Client: Which surface of the target, a bacterial polyketide cyclase, does this nanobody cover?

Target: MKRIGLLLIMVSVSMLQASETKVENVLNGYMNAWAEHNISKIDSYYNQNVIWYDLPSDTTTKGKKEVTKAITDAFMAYVPDMYWVKTGDVFVSGNTITYEWTYGGTFSGLWGKTKITNKKFSIKGISTTTVDENGKIIAQKDYYDLYGFQTQLGL

Starting binder: QVQLQESGGGLVQAGGSLRLSCAASGSISNIARVGWYRQAPGKQRELVAAIISNEDIVYANSVKGRFTISRDNAANTVYLQMNSLKPEDTAVYYCNVQERKSTTYRESYWGQGTQVTVSS

Consultant: Its CDR2 loop lies against target Tyr83 and Lys120, its CDR3 loop spans target Ala35 to Ile39 and reaches Met76 and Pro80, and its framework adds contacts. Numbering is sequential along each chain. All structures and substitution effects here are computed, not measured.

Client: The first step changes binder serine 53 to tyrosine and aspartate 56 to methionine. Ser53 grazes target Asp81; Asp56 hydrogen-bonds to target Tyr83 and forms a salt bridge with Lys120. What's the binding outcome?

Consultant: A large predicted reduction, with no reliable placement on the target. Losing the salt bridge may contribute.

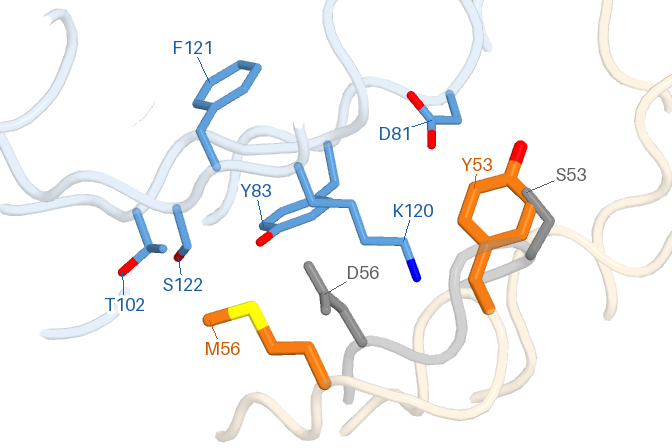
Serine 53 to tyrosine and aspartate 56 to methionine, old side chains gray and new orange, with target Asp81, Tyr83 and Lys120 blue. Each close-up shows one of several predicted models, with close polar atoms joined by dashes; the text counts only contacts that most of the models share.

Client: Binder Tyr105 shares a backbone hydrogen bond with target His37. Does tyrosine 105 to leucine weaken binding?

Consultant: Yes, it is predicted weaker. Leucine only brushes target Glu36 and His37, suggesting the side chain influences how the backbone sits.

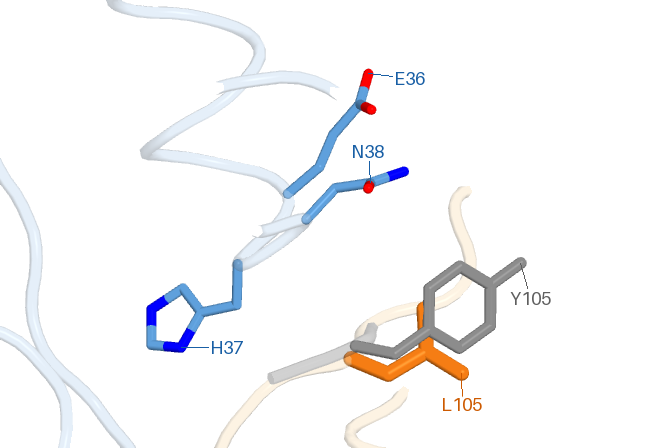
Tyrosine 105 to leucine, beside target Glu36 and His37.

Client: Would I regret ordering tyrosine 105 to arginine with asparagine 54 to glycine? Asn54 hydrogen-bonds to target Thr106 and, through its backbone, Lys120.

Consultant: Probably; predicted binding gets far worse. The docking becomes uncertain, and neither substitution can be blamed alone.

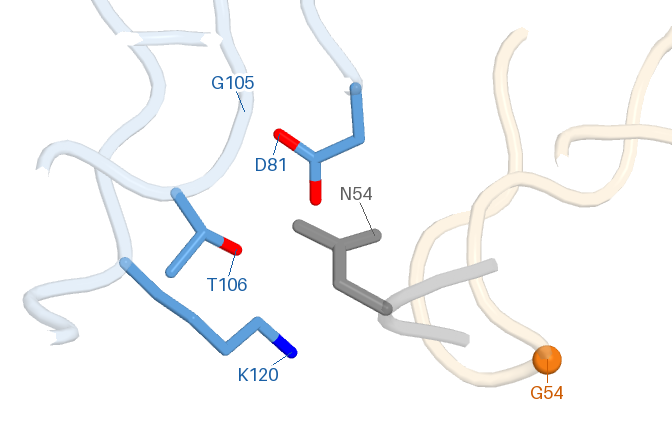
Asparagine 54 to glycine, overlaid on the earlier pose near target Thr106 and Lys120.

Client: Asn54 also rests against target Asp81. What comes of asparagine 54 to arginine alone?

Consultant: A large predicted loss, without a dependable pose. Despite the nearby acid, arginine may be too long, or repelled by target Lys120.

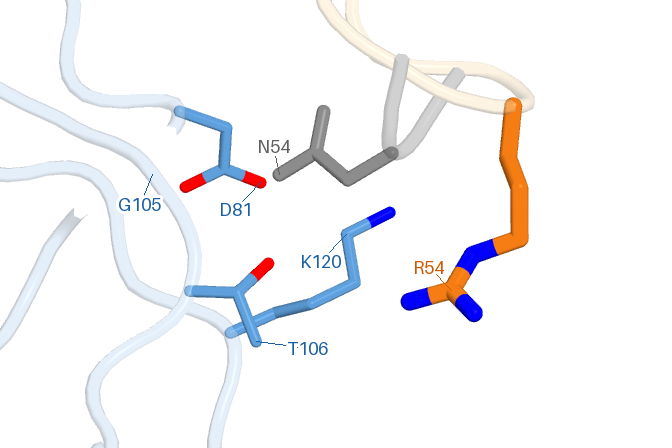
Asparagine 54 to arginine, overlaid on the earlier pose near target Asp81 and Lys120.

Client: At that same site, does asparagine 54 to tyrosine make a weaker binder?

Consultant: Yes, far weaker in the prediction, with no clear placement. The site seems to suit a compact amide over a bulky ring.

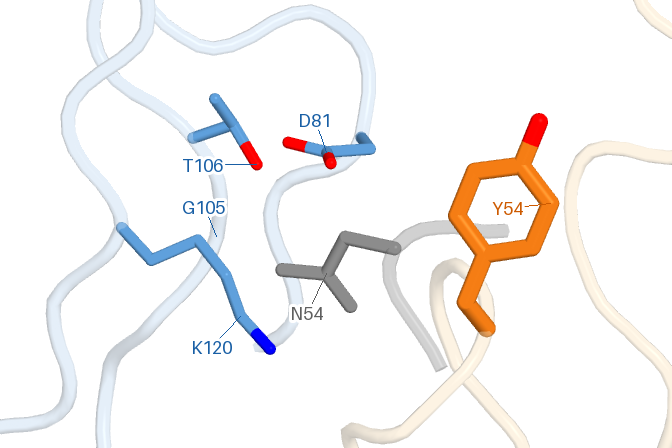
Asparagine 54 to tyrosine, overlaid on the earlier pose near target Thr106 and Lys120.

Client: Would I regret aspartate 56 to leucine, replacing the partner of target Tyr83 and Lys120?

Consultant: Probably; modelled binding falls sharply and the pose is unreliable. Leucine's side chain offers neither hydrogen bond nor charge, which may matter here.

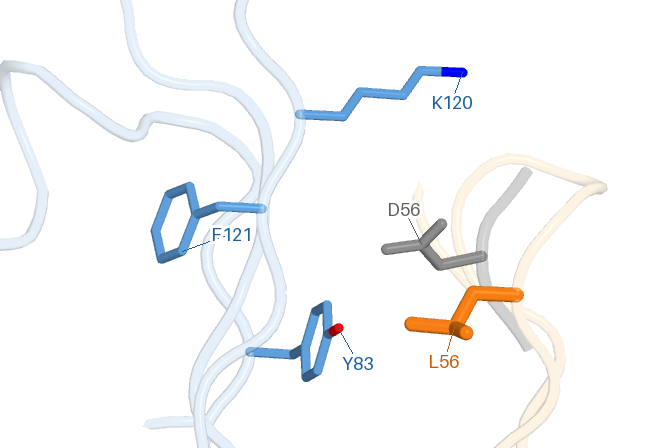
Aspartate 56 to leucine, beside target Tyr83 and Lys120.

Client: What about serine 53 to arginine, by target Asp81, with threonine 104 to leucine? Thr104 nestles against target Ile39, Thr72 and Met76.

Consultant: A large predicted reduction. Both look chemically reasonable, and there are no trustworthy contacts to explain it.

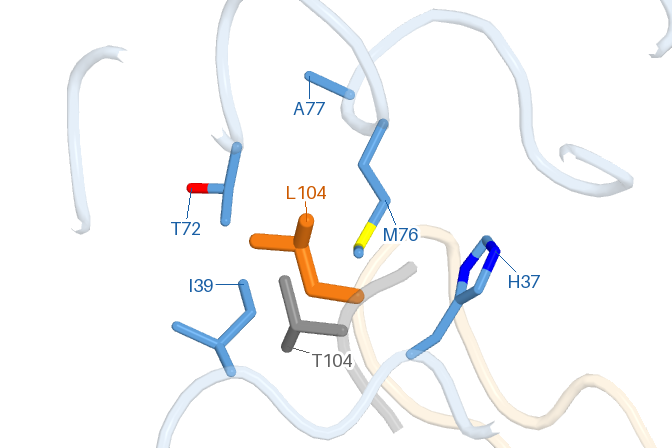
Threonine 104 to leucine, beside target Ile39, Thr72 and Met76.

Client: Next come arginine 100 to valine, threonine 104 to tryptophan and tyrosine 105 to lysine. Arg100 hydrogen-bonds to target Pro80's backbone. Is this weaker?

Consultant: Yes, it is expected to be. Trp104 adds target Ala77 to its contacts, but binder positions 100 and 105 lose their hydrogen bonds, and binder Arg106 loses one to target Ala35. Those losses may outweigh the extra packing.

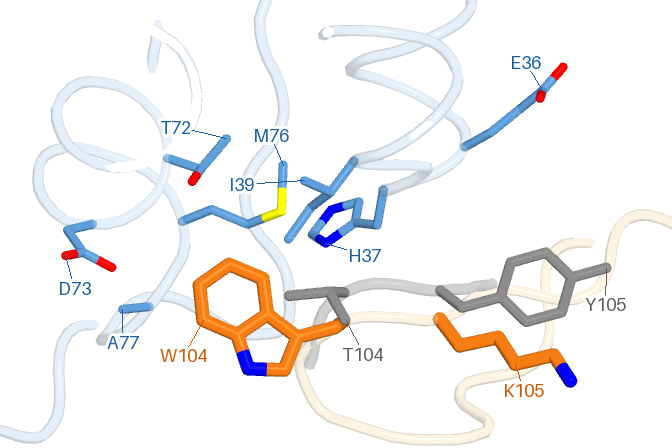
Threonine 104 to tryptophan and tyrosine 105 to lysine, near target His37, Met76 and Ala77.

Client: Would I regret combining asparagine 54 to glutamine, aspartate 56 to methionine and arginine 106 to leucine? Arg106 hydrogen-bonds to target Ala35, Glu36, His37 and Pro80.

Consultant: Probably; computed binding is far worse, with no credible pose. Disturbing polar contacts in both loops is a plausible cause.

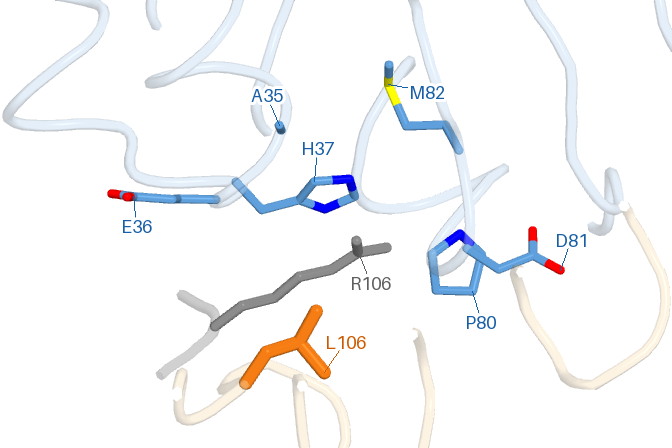
Arginine 106 to leucine, overlaid on the earlier pose near target Glu36, His37 and Pro80.

Client: What's the outcome of aspartate 56 to histidine, facing target Tyr83 and Lys120?

Consultant: A large predicted drop, and uncertain docking. The starting design may depend on that salt bridge.

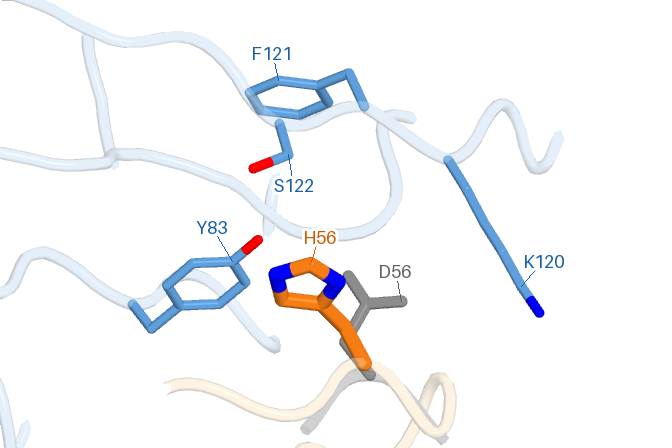
Aspartate 56 to histidine, beside target Tyr83 and Lys120.

Client: Binder Thr103 skims target His37 and Met76. Does threonine 103 to isoleucine weaken binding?

Consultant: Yes, in the prediction. No firm pose emerges, and such light contacts don't explain why. The starting design remains the current lead.

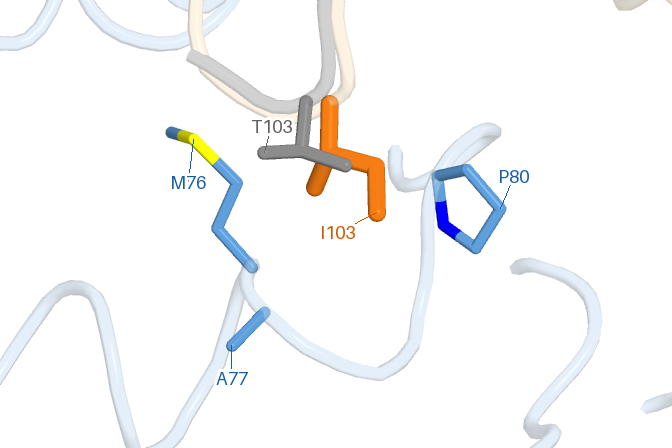
Threonine 103 to isoleucine, near target Met76 and Pro80.

Client: Would I regret arginine 33 to methionine, isoleucine 52 to phenylalanine and glutamate 107 to lysine? Arg33 grazes target Ala35, Ile52 leans on target Tyr83, and Glu107 has no steady partner.

Consultant: No, predicted binding improves, and all three enter the current lead. Only Phe52 makes steady contact, perhaps pairing its ring with target Tyr83, though this step cannot assign credit. Elsewhere, binder Ser108 gains a hydrogen bond to target Glu36, while binder Gln98 and Arg106 each lose one.

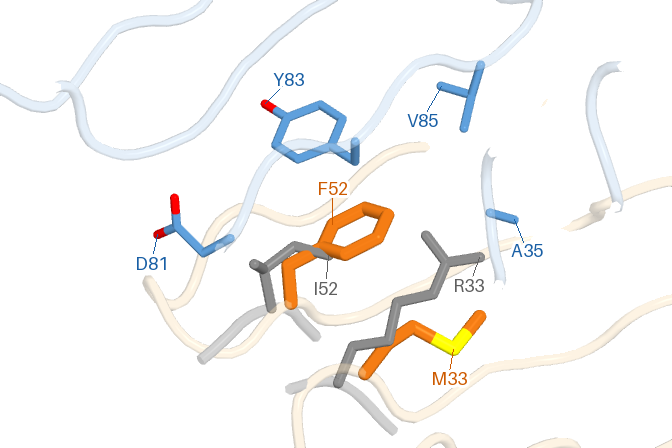
Isoleucine 52 to phenylalanine and arginine 33 to methionine, near target Tyr83 and Ala35.

Client: Gln98 now only brushes target Ala35 and Glu36. What does glutamine 98 to leucine bring?

Consultant: A predicted improvement, carried forward. Leucine settles against target Ala35, whose methyl group probably suits a nonpolar neighbour. Binder Gln44 gains side-chain hydrogen bonds to target Asn25 and Asn28, replacing backbone ones nearby, and binder Asn54 gains one to target Gly105.

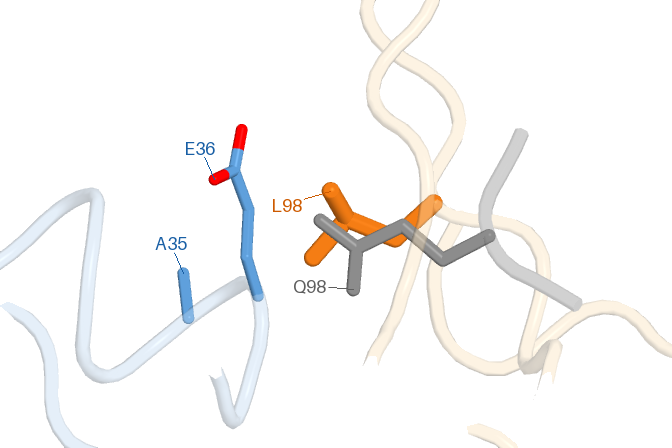
Glutamine 98 to leucine, beside target Ala35 and Glu36.

Client: Does reverting phenylalanine 52 to isoleucine, against target Tyr83, weaken the current lead?

Consultant: Yes, modelled binding is weaker. The pose changes, with isoleucine meeting target Asn32 instead. The ring apparently helps hold the orientation, so Phe52 stays.

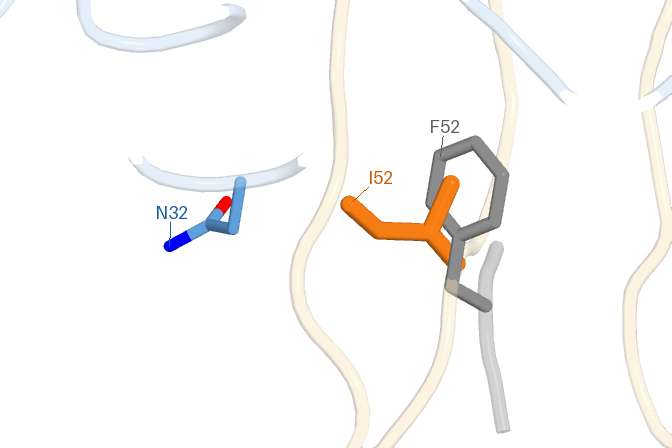
Phenylalanine 52 to isoleucine near target Asn32, with the old binder overlaid on the new pose.

Client: Would I regret asparagine 54 to threonine with tyrosine 105 to valine? Asn54 bonds to target Gly105 and Lys120; Tyr105 now skims target Glu36 to Asn38.

Consultant: Probably; predicted binding is far worse. Thr54 keeps the backbone bond to target Lys120 but loses the bond to Gly105, and binder Val105 has no lasting contact. Threonine may lack the amide's reach, though neither effect is isolated.

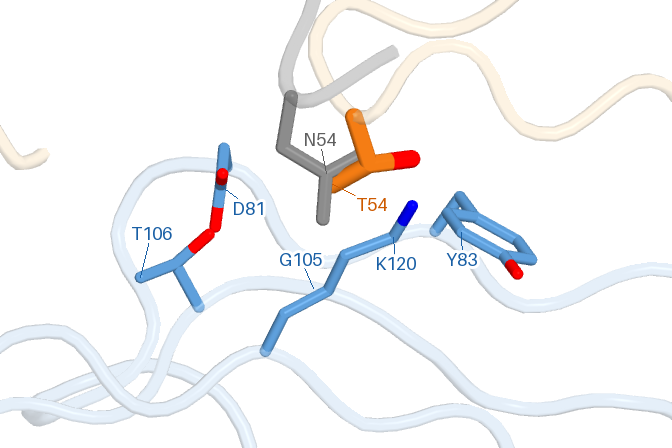
Asparagine 54 to threonine, beside target Gly105 and Lys120.

Client: What's the outcome of aspartate 56 to histidine with threonine 104 to tyrosine? Asp56 still holds target Tyr83 and Lys120; Thr104 now rests only on target Ile39.

Consultant: A predicted improvement, and both are kept. His56 retains the hydrogen bond to target Tyr83 and lies against Lys120 and Phe121, while binder Tyr104 covers target Ile39, Thr72 and Met76. Histidine fares badly in the starting design, so the intervening substitutions or Tyr104 presumably make the salt bridge dispensable.

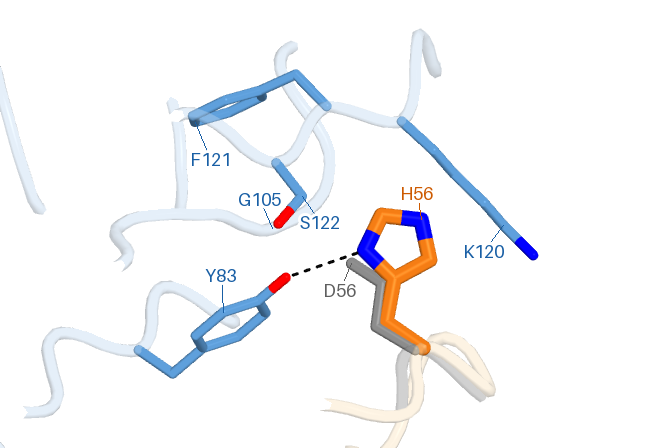
Aspartate 56 to histidine, beside target Tyr83, Lys120 and Phe121.

Client: Is the binder weaker with histidine 56 to threonine at that site, plus arginine 106 to asparagine? Arg106 bonds to target Glu36, His37 and Pro80.

Consultant: Not weaker, just about equivalent in the prediction, so the current lead stands. Thr56 hardly reaches target Tyr83. Asn106 keeps the backbone bond to target Glu36 and adds a bond to Ala35. Binder Arg100 and Thr103 close onto target Pro80, possibly compensating.

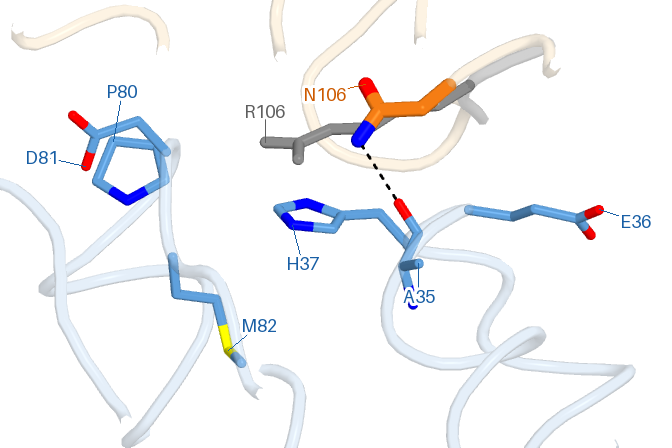
Arginine 106 to asparagine, beside target Ala35 and Glu36.

Client: Which design is best overall?

Consultant: The one carrying Met33, Phe52, His56, Leu98, Tyr104 and Lys107. It is predicted to bind far better than the start, with a confidently modelled interface.

Final binder: QVQLQESGGGLVQAGGSLRLSCAASGSISNIAMVGWYRQAPGKQRELVAAIFSNEHIVYANSVKGRFTISRDNAANTVYLQMNSLKPEDTAVYYCNVLERKSTYYRKSYWGQGTQVTVSS

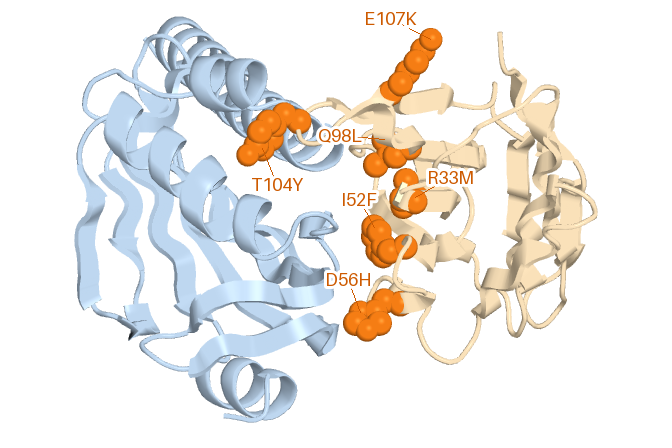
The final complex, target pale blue and binder pale orange, with side chains that differ from the start as orange spheres.

Client: So what does this target want from a binder?

Consultant: The predictions favor an aromatic ring at binder position 52 against target Tyr83, asparagine at 54 bonding to target Gly105 and Thr106, and a nonpolar side chain at 98 against target Ala35. Tyrosine at 104, spanning target Ile39 and Met76, is favored together with histidine at 56. Binder position 106 supplies a backbone bond to target Glu36, while framework Gln44, Leu47 and Asn61 extend the interface.

They argue against replacing binder Asn54 or Tyr105, or putting leucine at 56. Positions 56 and 106 accept other polar side chains, but that tolerance appears only once the surrounding interface has changed.